The starting design is a 94-residue helical minibinder that rests mainly by its fourth helix against a MarR family transcriptional regulator from Denitratisoma. The target sequence may represent one domain of that protein.

Target: MLFANLKRIREFERKNLPFMTSLEDREILLTIGYAQEQGHPVCFKNLTLSMDNLKRFGLGSAATIRRRVMRLIARGALEKYPADHDGRIVYLVLSEKSQRLFARYSGVMTSLYWR

Starting design: MSEEEREEGRKKRAKLLEELIEETEEDRKRYPPGKFSLRATIGGLKRAERLIEMANETKSKEDLLEFLREVQELSELLDPYVAGVAEGWLEVLE

Predicted structure:
Amino acid sequence: MLFANLKRIREFERKNLPFMTSLEDREILLTIGYAQEQGHPVCFKNLTLSMDNLKRFGLGSAATIRRRVMRLIARGALEKYPADHDGRIVYLVLSEKSQRLFARYSGVMTSLYWR
Amino acid sequence: MSEEEREEGRKKRAKLLEELIEETEEDRKRYPPGKFSLRATIGGLKRAERLIEMANETKSKEDLLEFLREVQELSELLDPYVAGVAEGWLEVLE
């Protein structure tokens, strides 16, 4: 049942992913997670370039996006890590807590279509 | 479903779990858990995908739940991504 499944997914988000309460925060977290998965984590220095889709759709200025990222770091959803090869490069990554929560979300999503 | 088919599936899932644990142990030796590693992160994500694939290939609900509970019991030996996926599946199927 498509809509029943969509409703269960939405309820899971509301209950378990509280820092995804806004479209802007959700898009930031998903962009960072996708970049990690692709092997090209977002550089903090180039944050606004990596979040160009948010700016294009009117979801925030560069300053606003940076402020939201800082709040997500303060809440423990994101972390900054220096690159191994160049200490001036700082990556923005999902915390271990966020990784486990998004993995759990993926498990909920994929299991809904198991026959 | 025959007893032979179920036993083959059980061996297949046991082999996968052994592989996931061994690969995680190797990554932890190279990349200590308190420090970010892109290689370890990608490894954990790939291991989570293999868990999802195995879960989708398991036709018996009883066998799938048995497997996922075993993954949950051994979660400290596994990546956060692998443990998280198993938790999500159990939340829906239990």
């Amino acid at each position: 049942m498509l809509f029943a499944n969509l409703k269960r997914i939405r309820e899971f988000e509301r209950k378990n992913l509280p820092f995804m309460t806004s479209l802007e925060d959700r898009e930031i977290l998903l962009t960072i997670g996708y970049a990690q998965e692709q092997g090209h984590p977002v550089c903090f220095k180039n944050l606004t370039l990596s979040m160009d889709n948010l700016k294009r759709f009117g979801l925030g200025s560069a300053a606003t996006i940076r402020r939201r990222v800082m709040r997500l770091i303060a809440r423990g959803a994101l972390e900054k890590y220096p690159a191994d090869h160049d200490g001036r490069i700082v990556y923005l990554v999902l915390s271990e807590k966020s990784q486990r929560l998004f993995a759990r979300y993926s498990g909920v999503m994929t299991s809904l279509y198991w026959r | 479903m025959s007893e032979e088919e179920r036993e083959e599936g059980r061996k297949k899932r046991a082999k996968l779990l052994e592989e996931l644990i061994e690969e995680t142990e190797e990554d932890r030796k190279r990349y200590p858990p308190g420090k970010f590693s892109l290689r370890a992160t990608i490894g954990g994500l790939k291991r989570a995908e293999r868990l999802i694939e195995m879960a989708n290939e398991t036709k018996s609900k009883e066998d799938l739940l048995e497997f996922l509970r075993e993954v949950q019991e051994l979660s400290e030996l596994l990546d956060p991504y692998v443990a998280g996926v198993a938790e999500g599946w159990l939340e829906v199927l239990e």

All structures and binding outcomes described here come from computational prediction, and none has been measured.

Binder helix 4 runs along the target helix that carries E96 through Y113. Binder Y81 lies against target Q99 and A103, binder E87 and E91 pair with target R100 and R104, and binder W89 and V92 cover the stretch from target G107 onward. Target W114 is surrounded by binder K61, L64, W89 and L93. At the other end, binder F36 and L38 meet target strand and loop residues. Each variant is compared with the reference, the best design up to that point, and every substitution is in the binder.

For G84W with V85Y, predicted binding to the target is lower. The tryptophan spreads over target E96, Q99, R100 and A103, where glycine made little contact, and the tyrosine leaves target A103 for S106, G107 and a hydrogen bond to T110. Binder I52, P80 and Y81 each lose packing, so the added bulk may displace neighbours as it makes its own contacts.

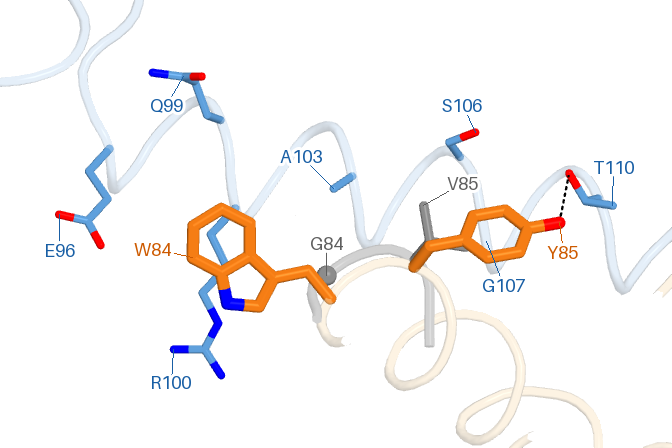
G84W and V85Y near target R100, A103 and T110, with old side chains in gray, new ones in orange and target residues in blue. Dashes in these pictures mark polar contacts in a single prediction; some don't hold up in repeat predictions, and the text doesn't count them.

Variant I52T/G88N is predicted to be strongly affinity-lowering. No reliable complex emerges, so the new contacts cannot be read. In the reference, I52 packs against target T110, while G88 faces target R104, G107, V108 and S111 with only glancing contact. A shorter, polar residue at 52 or crowding at 88 could be responsible.

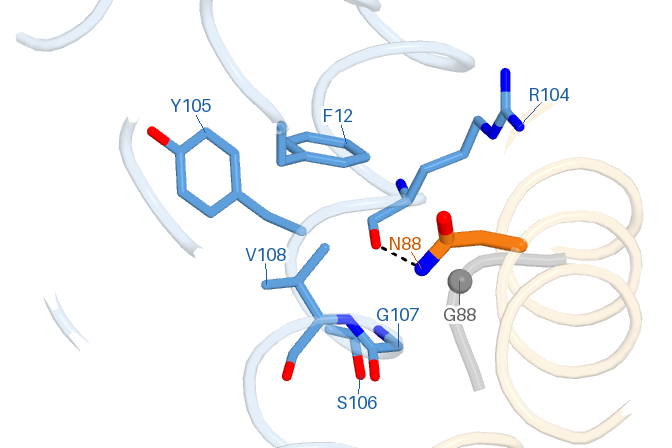
G88N beside target R104, G107 and V108.

With G88F and E91L, the binder is expected to hold the target far more loosely, and its placement is again uncertain. Leucine cannot keep the salt bridge from E91 to target R104, and phenylalanine puts a ring where the two helices may leave little room. The effects cannot be separated.

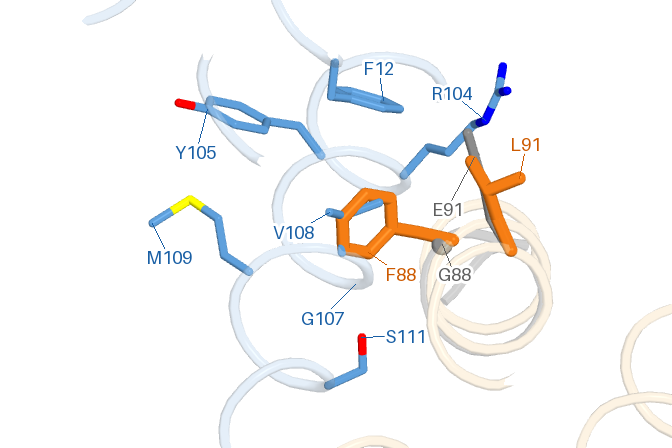
G88F and E91L near target F12, R104 and V108, with the variant laid onto the earlier design's pose.

For L45Q with P80I, predicted binding is higher. Q45 largely gives up the leucine's contact with target E37, and I80 packs against target R100 where proline touched E96. Binder F36 gains a backbone hydrogen bond to target Y81, and binder Y81 gains a hydrogen bond to target Q99, although packing on target A103 and the bridge from binder E87 to target R100 are lost. The binder seems to settle a little differently, and neither substitution can take the credit alone. Both are carried forward in the new reference.

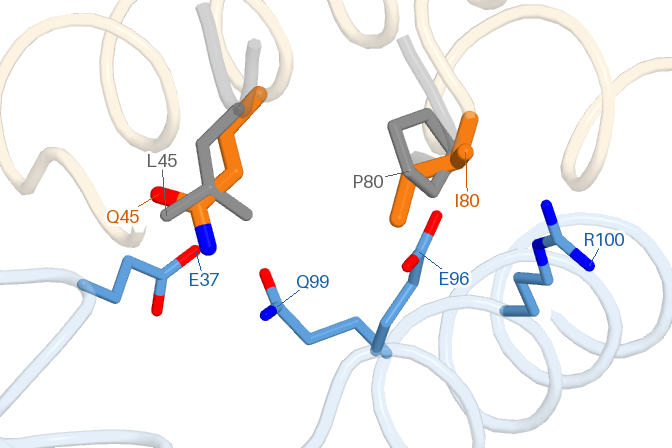
L45Q and P80I with target E37, E96 and R100.

Variant N56M is computed to be affinity-enhancing. The asparagine, in helix 2, only grazes target T110 and W114, whereas methionine packs against target Y113 and W114. A flexible nonpolar chain suits aromatic faces and probably extends the hydrophobic cluster at this end of the interface. N56M joins the reference.

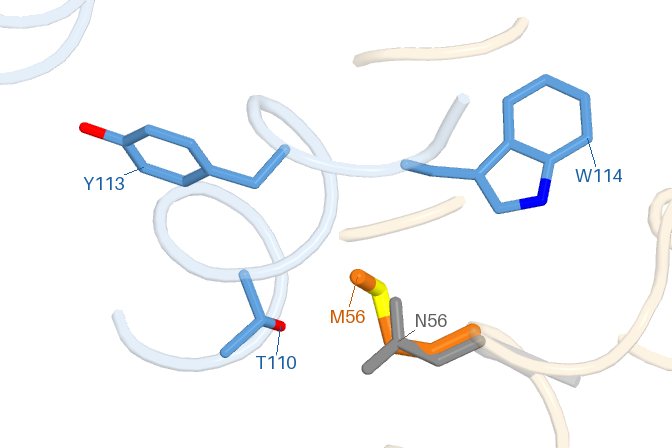
N56M beside target Y113 and W114.

With L38Y, the binder is predicted to bind about as tightly as the reference. Leucine touches target Q36, G39 and P41, while tyrosine keeps only G39. A new backbone hydrogen bond from binder G34 to target Y81 and the loss of a close approach between binder E49 and target E37, both acidic, may compensate. L38 is retained.

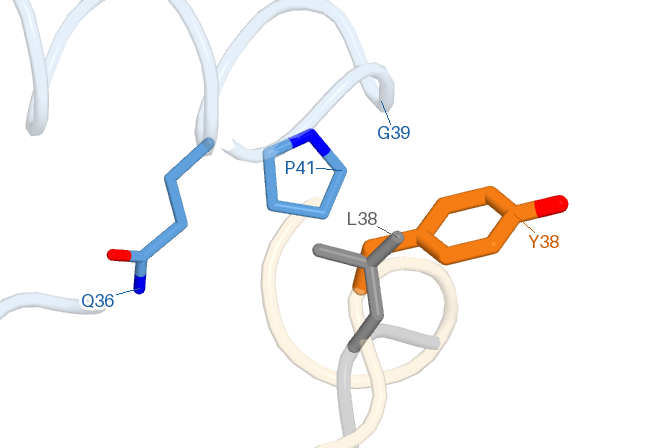
L38Y with target Q36, G39 and P41.

For M54H with Q72R, predicted binding is steady. Neither position, in helices 2 and 3 respectively, has a lasting target contact before or after. Salt bridges seen in the reference, from binder K35 to target D84 and from binder E87 to target R104, disappear without evident cost. The reference is unchanged.

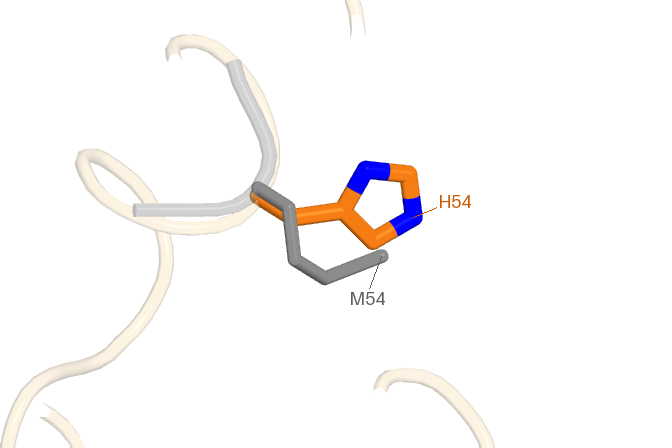
M54H, with no target residue close enough to be drawn.

Variant F36H/E91Q is predicted to be affinity-lowering. Histidine keeps the packing and backbone hydrogen bond to target Y81 and adds a hydrogen bond to target E79, but loses target Q36 and V93. Glutamine gives up the glutamate's packing on target F12 and its salt bridge to R104. Removing the charge opposite that arginine is a plausible cause, though the pair does not isolate it.

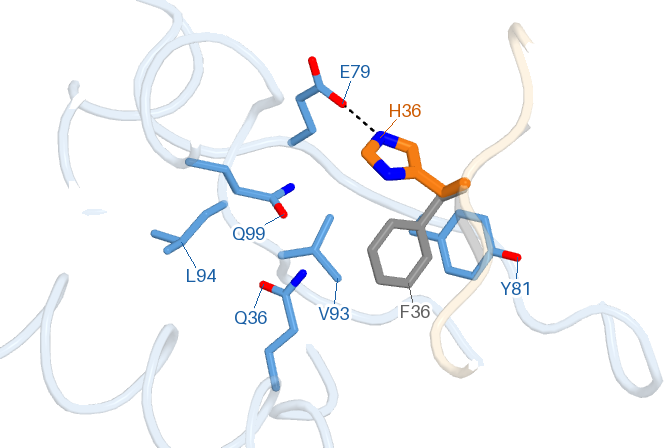
F36H near target Q36, E79, Y81 and V93.

With E76D, the binder is expected to bind much as the reference does. This helix 3 position keeps its charge and makes no persistent target contact in either form. Binder M56 loses its packing on target Y113, with no clear penalty. The substitution is not adopted.

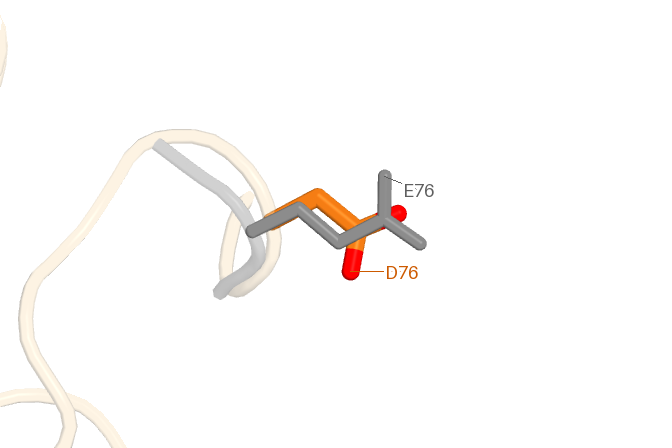
E76D, with no target residue near enough to be shown.

For E57A, modelled binding is essentially unchanged. Although it follows M56 directly, neither glutamate nor alanine engages the target here. The bridge from binder K35 to target D84 drops out again, which suggests that it contributes little. E57 stays.

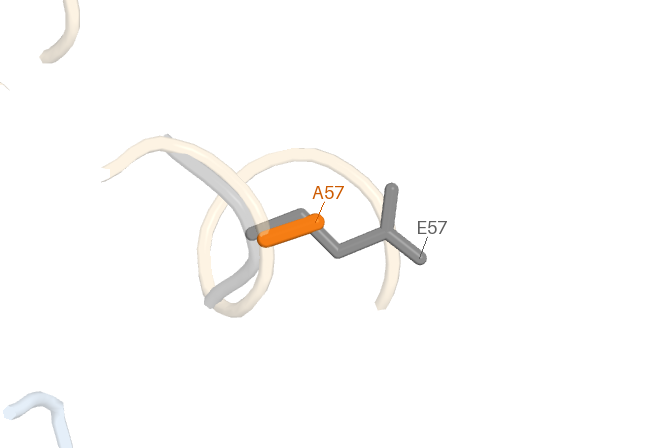
E57A, with no target residue within drawing range.

Variant F36L is computed to be affinity-preserving. Leucine maintains the backbone hydrogen bond to target Y81 and the packing on target Y81 and V93, exchanging target Q36 for Y91. Binder E87 regains its bridge to target R100 as binder I80 leaves that residue. An aromatic ring appears unnecessary in this loop, but F36 remains in the reference.

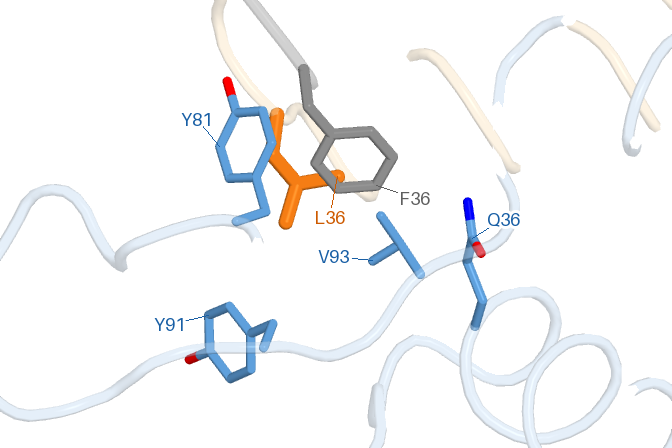
F36L against target Y81, Y91 and V93.

With W89Y, the binder is predicted to bind far more loosely. Tyrosine still covers target G107, T110 and S111, but lacks the tryptophan's hydrogen bond to T110 and its packing against target W114. The backbone hydrogen bond from binder T58 to target W114 and the packing of binder M56 on target Y113 also go. The larger indole, with its ring NH, apparently ties the target helix to the aromatic cluster in a way that a phenol cannot.

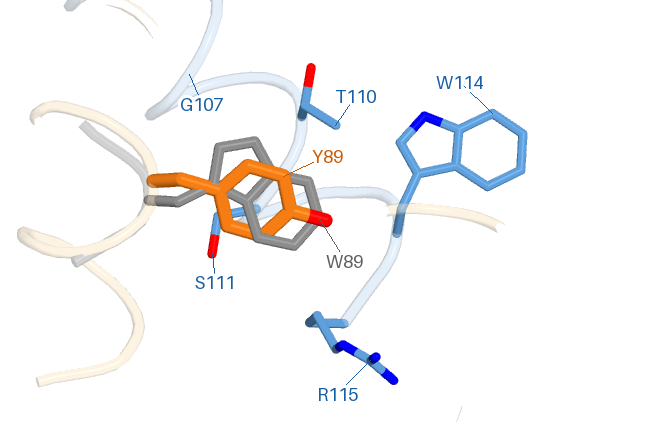
W89Y with target G107, T110, S111 and W114.

For A55L with W89Y, predicted binding is lower. Y89 again misses target W114 and the hydrogen bond to T110, though both it and binder L93 now reach target R115. Alanine 55 brushes target W114, while leucine makes no stable contact. The decline is milder than with W89Y alone, perhaps because of the R115 contacts, but how L55 would promote them is unclear.

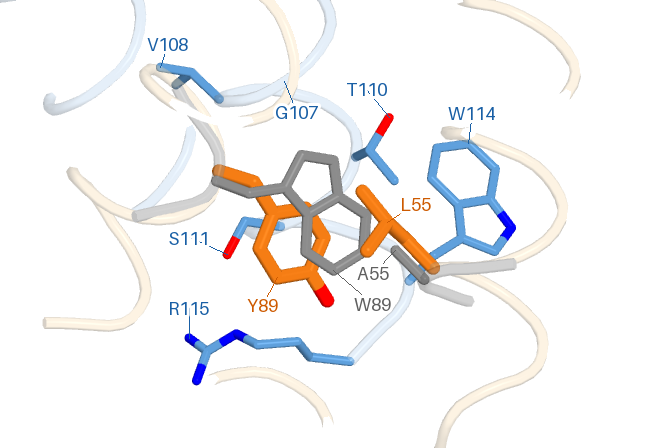
A55L and W89Y near target T110, S111, W114 and R115.

Variant T41V/I52W is predicted to be sharply affinity-lowering, and it yields no dependable pose. In the reference, T41 is only marginally in touch with target Q36 and Q99, while I52 sits against target T110. Tryptophan may be too large for that space, although a contribution from T41V cannot be excluded.

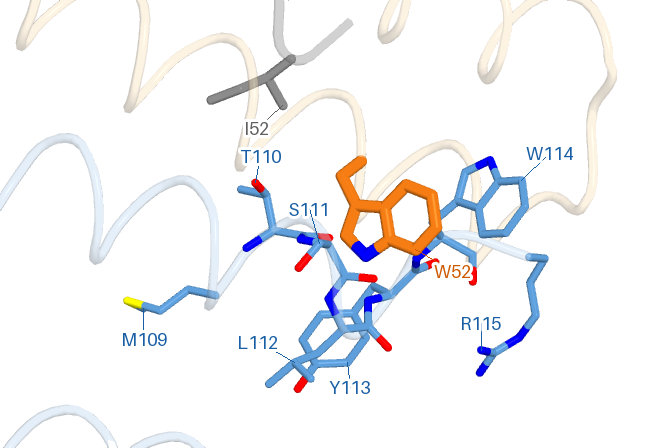
I52W near target T110, Y113 and W114, with the variant laid onto the earlier design's pose.

With G88M and V92R, the binder is expected to bind much more weakly. Methionine packs on target R104, G107 and V108, but binder E87 loses its packing on R104 and binder E91 its salt bridge. Arginine gives up the valine's contact with target V108 and, despite a hydrogen bond to the backbone of target S111, brings positive charge close to target R8. Crowding and repulsion are both plausible. Every replacement of G88 accompanies a large predicted loss, though always alongside a second substitution.

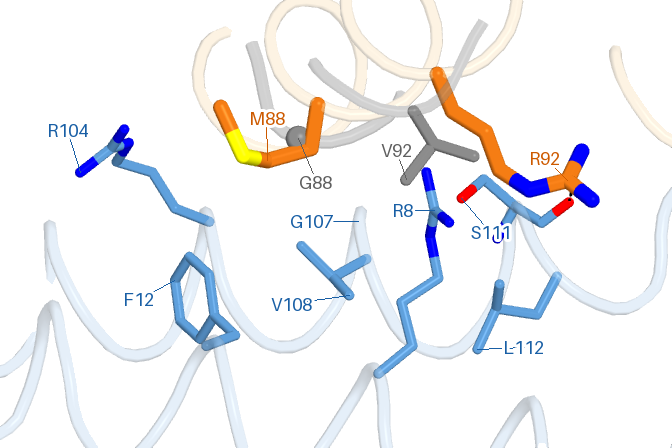
G88M and V92R with target R8, R104, V108 and L112.

For Y81F, predicted binding holds steady. Phenylalanine still packs on target Q99, without the tyrosine's hydrogen bond to that residue or its contact with target A103. The hydroxyl therefore seems dispensable. The reference keeps its tyrosine.

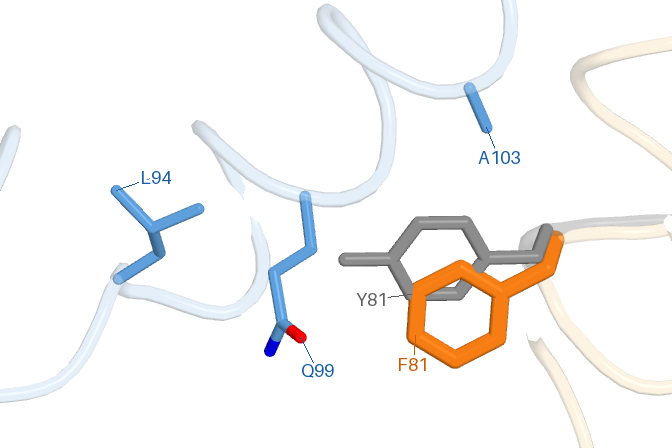
Y81F beside target Q99 and A103.

Variant Y81V is computed to be strongly affinity-lowering. The binder has no well-defined position on the target, so no valine contacts can be assigned. Since phenylalanine is tolerated, the likely requirement is a ring long and broad enough to lie against target Q99, which a short branched side chain cannot supply.

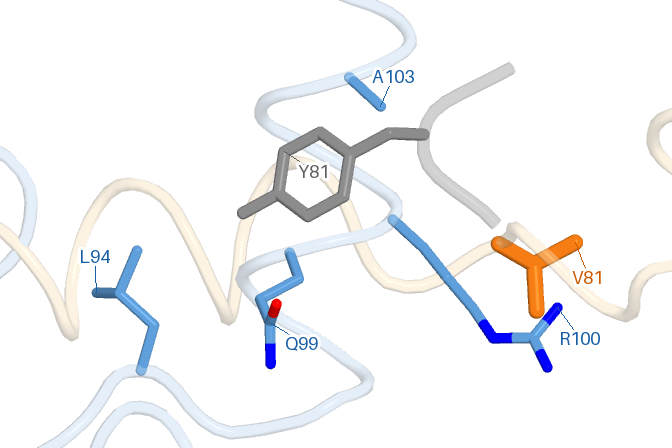
Y81V near target Q99 and A103, with the variant laid onto the earlier design's pose.

With L93M, the binder is predicted to hold the target far less tightly. Leucine packs against target W114, whereas methionine finds no consistent partner. Binder W89 also loses target G107 and its hydrogen bond to T110, and binder M56 loses target Y113. The branched shape of leucine may brace the whole cluster, so similar hydrophobicity appears insufficient.

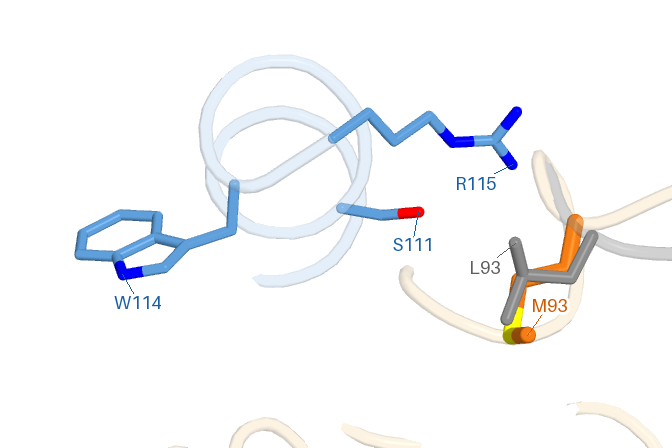
L93M near target S111, W114 and R115.

For F36Q, predicted binding is about the same. Glutamine keeps none of the phenylalanine's contacts with target Q36, Y81 and V93, and binder L38 loses target G39, so this patch seems to add little. That tolerance points to E91Q as the likelier liability in F36H/E91Q. F36Q is not carried forward.

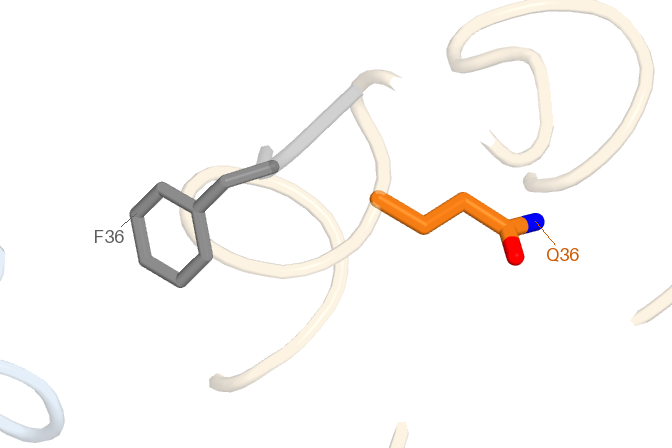
F36Q, with the old binder laid onto the new pose and no target residue close enough to be drawn.

The best design overall carries L45Q, N56M and P80I. It is predicted to bind far better than the starting design, and its interface is modelled with confidence.

Final design: MSEEEREEGRKKRAKLLEELIEETEEDRKRYPPGKFSLRATIGGQKRAERLIEMAMETKSKEDLLEFLREVQELSELLDIYVAGVAEGWLEVLE

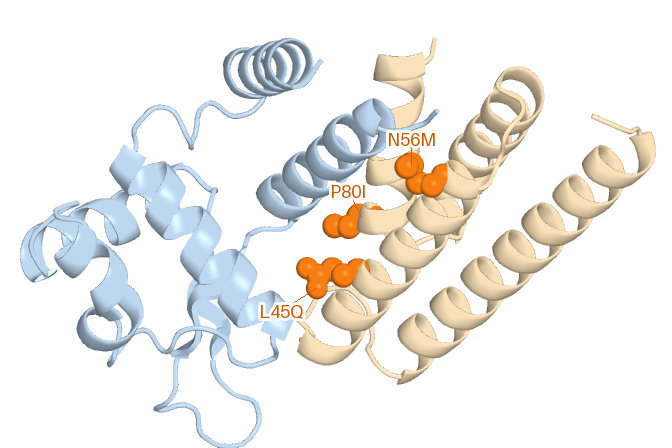
The final complex, with the target in pale blue, the binder in pale orange and side chains that differ from the start as orange spheres.

The predictions favor a binder anchored on the target helix from Q99 to Y113 and on the adjoining W114. They call for tryptophan at binder 89, leucine at 93 and a nonpolar chain such as methionine at 56 to pack around the target's aromatic residues, and for an aromatic ring at binder 81 against target Q99. On the weaker evidence of paired substitutions, they favor glycine at 88, glutamate at 91 opposite target R104, valine at 92 against target V108 and L112, isoleucine at 52 against target T110, and Q45 together with I80.

Binder positions 36 and 38 tolerate change despite touching the target, as do the noncontacting positions 54, 57, 72 and 76. The changes to avoid, on these predictions, are shrinking the rings at 81 or 89, reshaping L93 and, more tentatively, adding bulk at 84, 85 and 88, removing the charge at 91 or placing positive charge near target R8.